A glutamate on one helix of the target, a GNAT family N-acetyltransferase, is the landmark of this site. Although it is charged, the starting 94-residue minibinder surrounds it largely with hydrophobic side chains. All structures and outcomes here are computed, and none is measured in an assay.

Target sequence: MEVRVTSDPQVFEQTVFPFLQQDPVLHTIIMSNVHERANGTARAESEPSYYVSVHDPDVVGVAMRTPGRGVYLGALRDALAEPIADAYADVLPELTGVAGDRPAAHRFAARWVERRGGNLTETRGTRLHKLIDFTPLSADGGTPRPMNADEVDLVAAWGKDGFAEELSSGHHEWAGGRLADGTMWMWEVDGEAVSMVGYHLPLFGVCRVGPVYTPPEHRRHGYAGALTSHVSAMILADGNQACLYTDLANPTSNKIYYEAGYRPVADFVDVEFST

Starting binder: SNGHSDEEVEAAAEEIEKMFDKAKKILEEMEEAGEVDEEAFEEAFKLTIEMFFLFDKYPALPPALLERVRVLFLRLLRFKVYSIGGSDDPWASQ

In silico complex, binder last:
Amino acid sequence: MEVRVTSDPQVFEQTVFPFLQQDPVLHTIIMSNVHERANGTARAESEPSYYVSVHDPDVVGVAMRTPGRGVYLGALRDALAEPIADAYADVLPELTGVAGDRPAAHRFAARWVERRGGNLTETRGTRLHKLIDFTPLSADGGTPRPMNADEVDLVAAWGKDGFAEELSSGHHEWAGGRLADGTMWMWEVDGEAVSMVGYHLPLFGVCRVGPVYTPPEHRRHGYAGALTSHVSAMILADGNQACLYTDLANPTSNKIYYEAGYRPVADFVDVEFST
Amino acid sequence: SNGHSDEEVEAAAEEIEKMFDKAKKILEEMEEAGEVDEEAFEEAFKLTIEMFFLFDKYPALPPALLERVRVLFLRLLRFKVYSIGGSDDPWASQ
């Protein structure tokens, strides 16, 4: 068993994507982050990213760590967690956390703390869902349409209201990107936009759906469900697979996705390190 | 042309080409400098939104021209910020 470390996203992509592409839904986060950096269009980051692959003799596990974030293990066999933690301890002066399958994340975290000291706390859980049993949903009137250019401010405001976390760009630039991609859709009732659902352009045949947002005054009419169903149908019609992530601490949104035909695939946790 | 003359659509396309060339020049100058000039970025951003507005108004505009504008805008956005649409944070897109 060999552990390799590289800061070169192109080398990492060439080495591990045949392995990751065996399940591109399961590995969509690693693939998208590596692919974006390997494409050469990203702004220079102030620190390198460090990518780890485990070979026996072929690739059997991967991890990534991008600046400003913890280590991402994703769906990793837990037996590989300690060798990967040792590799990161050799190259990182500090680390704020790790994310992945619960057994692997905790095994990584225990090894990190054993070597570096400190405490660990599980803070967040997410669930990956895959569209398996597509079921069209309807609403109390209205129709779907793409976002218009004059809605950039509205979409930015809804993004800010629906997502407390600060985007690396601002919500306005984020909304501009969704306009540019043609990947933000609106539900319209009587000339008024009442809900939005976005998705991401396909990567290795997979489109991630999100965000899904309905302002409070328009809820309980089925708009989000109908629009999610519409976007999901477009993804399937283009020959792609659809997936999305939900927060395990907020199970209410899961009902809409289950009704549209999404089914759970994997659960992931974040473990934070503290001193 | 959805109720718009061929002359109106062609004039819109010409205006788009002018704004495209201007925004592209701004982006290329920032790329050569290796850093974001916030005033220049804002100008290029506004030009691109105006181009999209014309596509909304004139559906008969060529799809190939829309694709060129889309590619330019994404290149502009990616120059300033690494992650548009939350591709490196799956929870932020909820």
């Amino acid at each position: 068993m060999e552990v390799r470390v590289t800061s070169d996203p192109q080398v990492f992509e060439q080495t591990v994507f045949p392995f990751l592409q065996q399940d591109p839904v399961l590995h969509t986060i690693i693939m998208s982050n590596v692919h974006e950096r390997a494409n050469g269009t990203a702004r220079a980051e102030s620190e390198p990213s460090y990518y780890v692959s485990v070979h026996d003799p072929d690739v059997v596990g991967v991890a990534m760590r991008t600046p400003g974030r913890g280590v991402y293990l994703g769906a990793l066999r837990d037996a590989l967690a300690e060798p990967i933690a040792d590799a990161y301890a050799d190259v990182l002066p500090e680390l704020t956390g790790v994310a992945g399958d619960r057994p692997a994340a905790h095994r990584f975290a225990a090894r990190w703390v054993e070597r570096r000291g400190g405490n660990l706390t599980e803070t967040r859980g997410t669930r990956l869902h895959k569209l398996i049993d597509f079921t069209p949903l309807s609403a109390d009137g209205g129709t779907p349409r793409p976002m218009n250019a004059d809605e950039v401010d509205l979409v930015a405001a809804w993004g800010k209201d629906g997502f407390a976390e600060e985007l690396s760009s601002g919500h306005h630039e984020w909304a501009g990107g969704r306009l540019a991609d043609g990947t933000m859709w609106m539900w319209e009732v009587d000339g008024e936009a009442v809900s939005m659902v976005g998705y991401h352009l396909p990567l290795f045949g997979v489109c991630r759906v999100g965000p899904v947002y309905t302002p409070p005054e328009h809820r309980r009419h089925g708009y989000a469900g109908a629009l999610t169903s519409h976007v999901s149908a477009m993804i399937l019609a283009d020959g792609n697979q659809a997936c999305l992530y939900t927060d395990l601490a907020n199970p209410t949104s899961n009902k809409i996705y289950y009704e549209a035909g999404y089914r759970p695939v994997a659960d992931f946790v974040d473990v934070e390190f503290s001193t | 042309s959805n109720g718009h003359s061929d002359e109106e659509v062609e004039a819109a396309a010409e205006e788009i080409e002018k704004m495209f060339d201007k925004a592209k020049k701004i982006l290329e100058e920032m790329e050569e400098a290796g850093e974001v000039d916030e005033e220049a970025f804002e100008e290029a951003f506004k030009l691109t939104i105006e181009m999209f507005f014309l596509f909304d108004k004139y559906p008969a505009l060529p799809p190939a021209l829309l694709e060129r504008v889309r590619v330019l805008f994404l290149r502009l956005l990616r120059f300033k910020v690494y992650s548009i649409g939350g591709s490196d944070d799956p929870w932020a897109s909820q």

That glutamate is Glu173. Binder Phe41, Phe45 and Leu77 lie against it, and binder Lys80 forms a salt bridge with it. Nearby, binder Phe52, Arg70, Phe73 and Leu74 cover target Ala180. These binder residues come from helices 2 and 3, which are followed by a C-terminal loop. Each variant is built on and compared with the reference, meaning the best design so far.

Ile84Pro changes a binder loop residue that only grazes target Ser169. Predicted binding is essentially unchanged, and the mutation is not kept. The binder shifts, leaving the proline in faint contact with target Glu36, Asp181 and His200, so neither residue seems to contribute much in this setting.

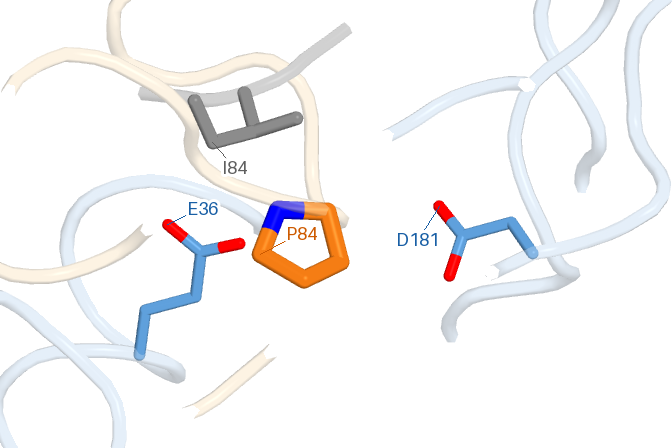
Ile84Pro near target Glu36 and Asp181, with the old binder laid onto the new pose; the old side chain is gray, the new one orange and the target residues blue. Dashes in these pictures mark polar contacts in a single prediction; the discussion ignores those that don't recur across predictions.

Ser87Phe replaces a loop serine that has no lasting target contact. Predicted binding is sharply reduced. The variant cannot be placed on the target with confidence, so there are no new contacts to interpret; the loop may lack room for a large ring here.

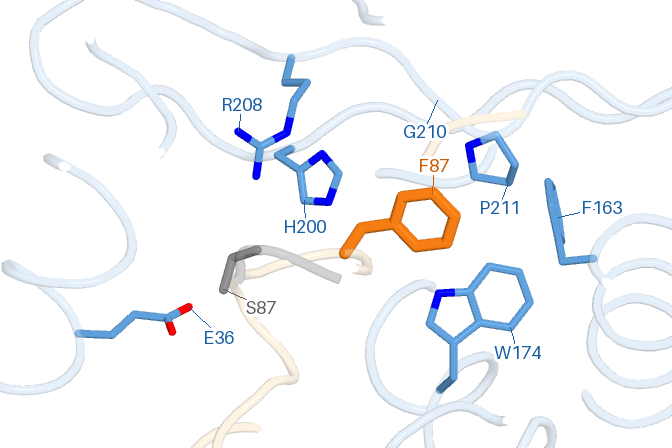
Ser87Phe laid onto the earlier pose, among target Glu36, Phe163, Trp174, His200 and Arg208.

In helix 2, Asp56Asn alters a side chain that hydrogen-bonds to the backbone of target Ala149. The result is greatly reduced predicted binding, again without a reliable pose. A carboxylate accepts hydrogen bonds from backbone NH groups more strongly than a neutral amide does, which may explain why matching its size is not enough.

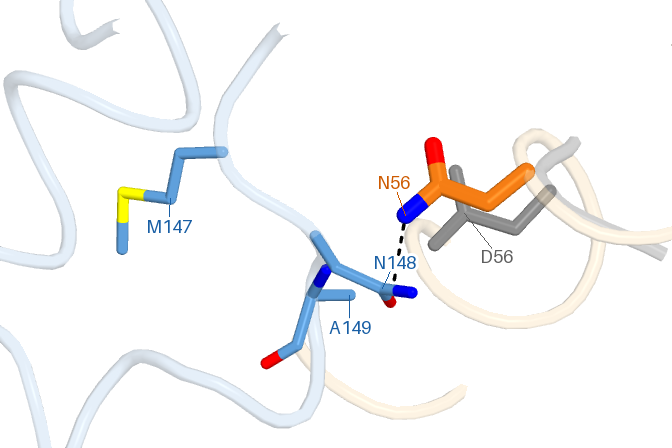
Asp56Asn beside target Met147, Asn148 and Ala149.

Gly85Tyr adds a ring at a loop position with no consistent partner on the target. Predicted binding is improved, and this variant becomes the reference. In a shifted pose, the tyrosine rests against target His35, Glu36, Leu201, Pro202 and Leu203, while its backbone hydrogen-bonds to target Glu36 and Arg208. Binder Tyr82 also gains bonds to target Gly177 and Asp181. Covering the nonpolar Leu-Pro-Leu stretch probably helps anchor the loop.

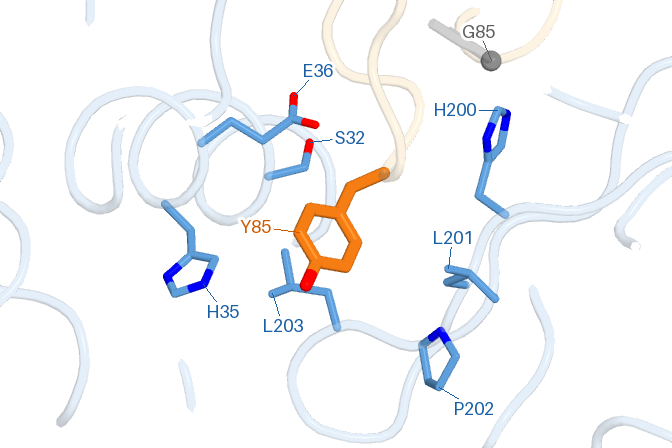
Gly85Tyr with target His35, Glu36 and Leu201 to Leu203, the old binder superposed on the new pose.

Pro90Leu swaps out a loop proline that sits against target Leu167. This leaves predicted binding about the same, so the proline stays. The leucine merely brushes target Arg208. Elsewhere, binder Tyr82 gains a hydrogen bond and Tyr85 loses one, changes that may roughly cancel.

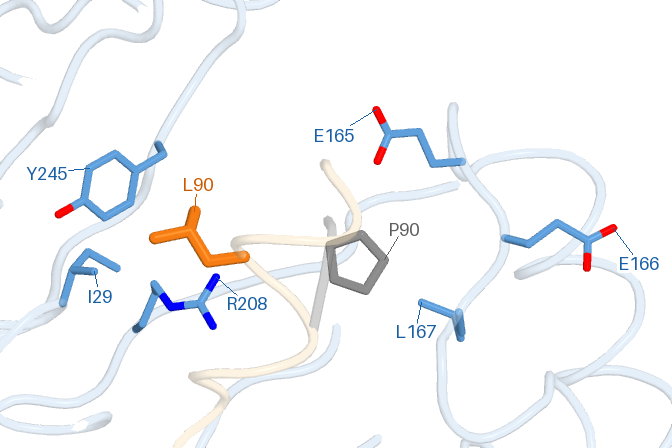
Pro90Leu near target Ile29, Leu167, Arg208 and Tyr245.

Ile84Arg replaces the loop isoleucine, whose backbone now hydrogen-bonds to target Glu36. Predicted binding is greatly improved, and the mutation joins Gly85Tyr in the reference. The arginine keeps that bond, lies against target Asp181 and Leu201, forms a salt bridge with the aspartate and pairs backbone to backbone with the leucine. Binder Trp91 also reaches target Ile29. Either charge pairing or a better seated backbone could be responsible, and this variant alone cannot separate them.

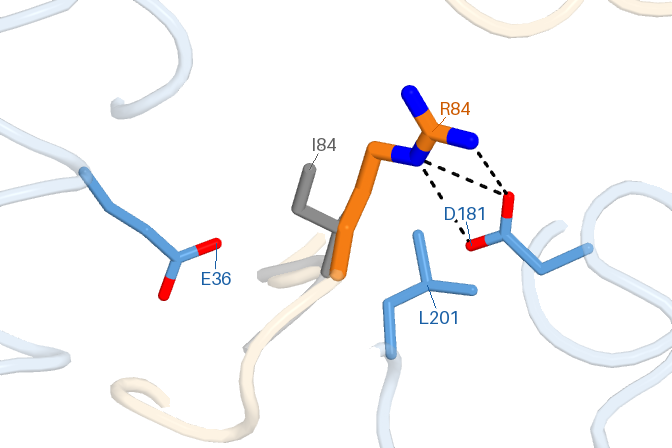
Ile84Arg with target Glu36, Asp181 and Leu201.

Just past helix 3, Val81Gly removes a side chain that leans on target Arg43. Predicted binding is much improved, so this too is carried forward. The glycine hardly meets the target, but binder Arg78 now hydrogen-bonds to the backbone of target Thr41, and the backbone of binder Lys80 bonds to target Arg43. Losing a stiff, branched residue plausibly lets its neighbours settle against this target loop.

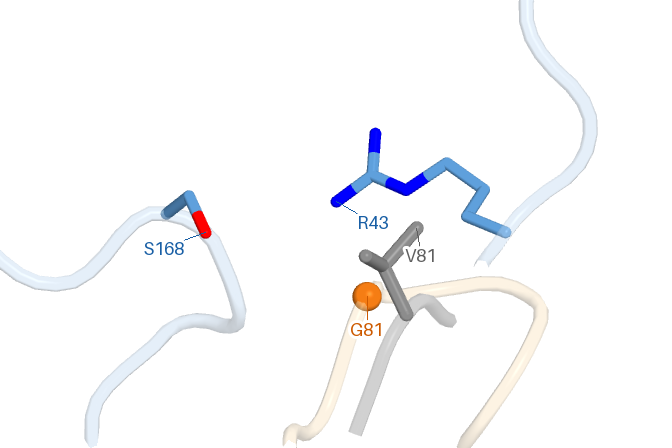
Val81Gly beside target Arg43 and Ser168.

Arg84Pro takes away the arginine that pairs with target Asp181 and bonds through its backbone to target Glu36 and Leu201. There is no clear change in predicted binding, and the reference keeps arginine. Proline loses the salt bridge but retains both the packing and the backbone bond with Leu201, suggesting that the charge is dispensable. The earlier proline at this position, in a loop without Tyr85 or Gly81, lacks that bond.

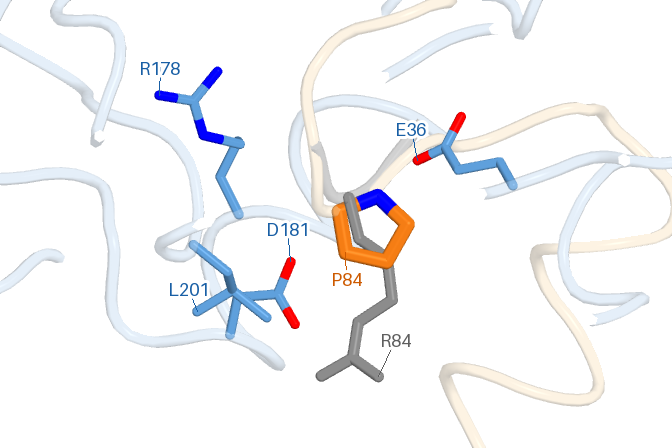
Arg84Pro among target Glu36, Arg178, Asp181 and Leu201.

Tyr85Lys puts a flexible cation in place of the ring covering target Glu36 and Leu201 to Leu203. Predicted binding is heavily reduced. The lysine residue makes hydrogen bonds to target Leu201 and Arg208, but the ring's packing disappears and the binder moves. Polar contacts appear to be a poor substitute on this patch.

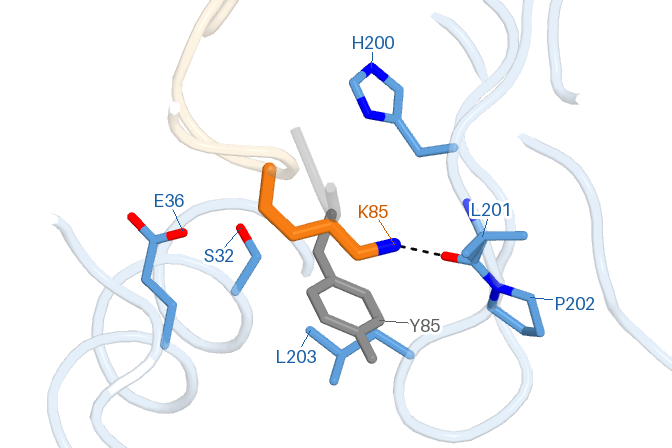
Tyr85Lys with target Glu36 and His200 to Leu203.

Back in helix 2, Phe45Gly strips off the ring that contacts target Val152, His172 and Glu173. The variant has reduced predicted binding. Glycine makes no steady contact, and binder Lys80 and Tyr85 lose backbone bonds to the target. Lost packing is the likely cause.

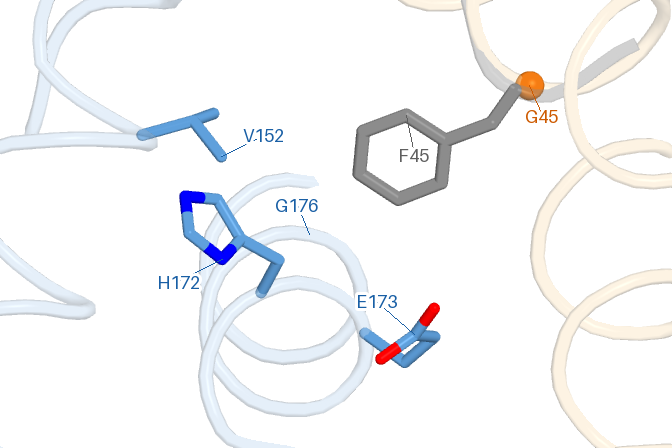
Phe45Gly facing target Val152, His172, Glu173 and Gly176.

Arg84Ser shortens the loop side chain that lies along target Asp181 and Leu201. Predicted binding holds about level, and the reference stands. Serine hydrogen-bonds to Asp181 and preserves the backbone pairing with Leu201. Arginine, proline and serine all share that pairing in this background, so it looks more important than the salt bridge.

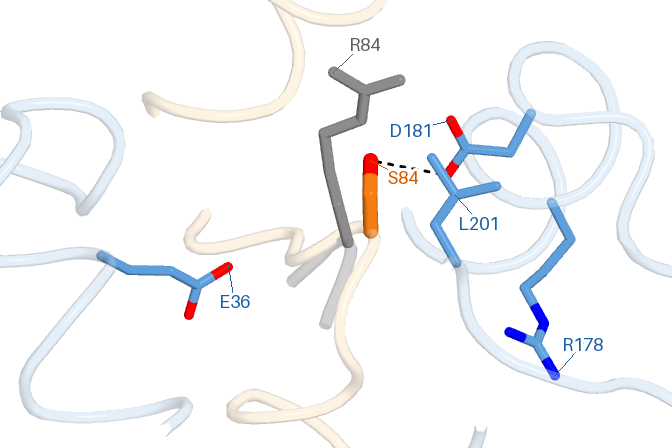
Arg84Ser near target Glu36, Arg178, Asp181 and Leu201.

Phe79Arg changes a helix 3 residue that just skims target Arg43. Predicted binding is effectively unchanged, and the mutation is left behind. The arginine finds no steady partner, as expected at the margin of an interface. Binder Arg78 and Lys80 lose hydrogen bonds while Ser87 gains one, so the bonds that appear with Val81Gly may not fully explain its benefit.

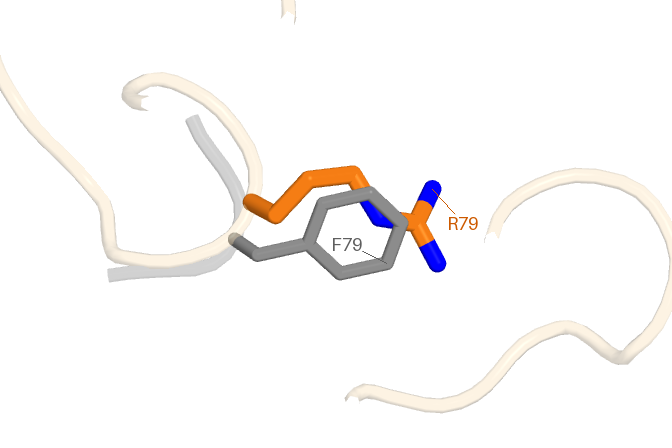
Phe79Arg, with no target residue close enough to draw.

Asp89Leu makes a loop position hydrophobic where the aspartate only lightly touches target Arg69. Predicted binding stays much the same, as does the reference. The leucine settles against target Phe163 and His200, but binder Tyr85 and Gly86 lose backbone bonds and Pro90 leaves target Leu167. The loop seems to trade one set of contacts for another.

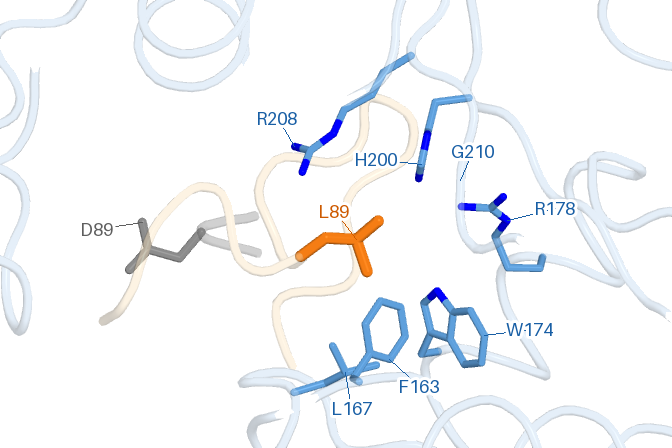
Asp89Leu near target Phe163, Leu167 and His200, with the old binder overlaid on the new pose.

Phe45Leu substitutes an aliphatic side chain for the ring against target Val152, His172 and Glu173. Predicted binding is strongly reduced. Leucine scarcely reaches His172 and Glu173, and binder Arg78 and Lys80 lose their bonds to target Gly40, Thr41 and Arg43. Together with the glycine variant, this suggests that the position needs the ring's reach and flat face. The contacts do not clearly explain why leucine fares worse than glycine.

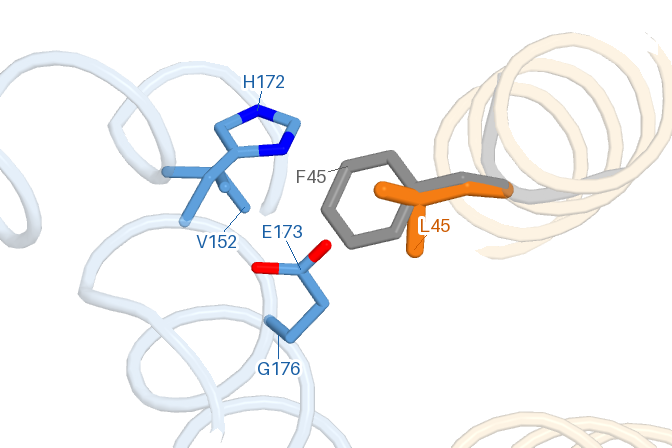
Phe45Leu beside target Val152, His172, Glu173 and Gly176.

Tyr85Asp places a short acid where the ring spans target Glu36 and Leu201 to Leu203. Here predicted binding is reduced. The aspartate sits close to the like charge of Glu36, and despite its backbone bonds to target His200 and Arg208, neighbouring binder Arg84 loses its own backbone bonds. Repulsion may contribute, but lysine does worse still, so the missing ring is the likelier common cause.

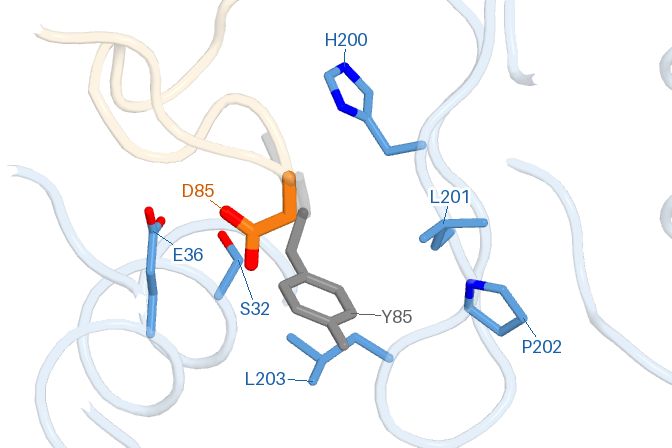
Tyr85Asp among target Ser32, Glu36 and His200 to Leu203.

The best design overall is Val81Gly + Ile84Arg + Gly85Tyr, with predicted binding greatly improved over the start.

Final binder: SNGHSDEEVEAAAEEIEKMFDKAKKILEEMEEAGEVDEEAFEEAFKLTIEMFFLFDKYPALPPALLERVRVLFLRLLRFKGYSRYGSDDPWASQ

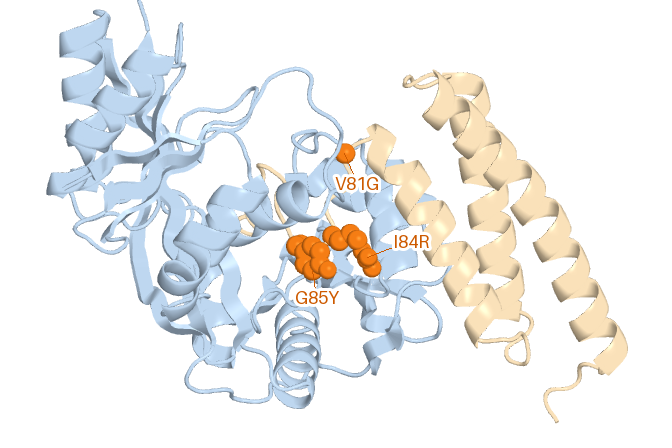
The final complex, with the target pale blue, the binder pale orange and the side chains that differ from the start as orange spheres.

The predictions favor a binder that holds the target helix running through Glu173 and Ala180 while seating its loop beside target Glu36 and Leu201 to Leu203. On the binder's helices, that means phenylalanine at 45 and aspartate at 56. In its loop, it means glycine at 81, a tyrosine ring at 85, and a residue at 84 that pairs backbone to backbone with target Leu201, where arginine, serine and proline serve about equally. They disfavor smaller side chains at 45, the neutral amide at 56, either charge at 85 and, at least in the starting loop, a bulky ring at 87.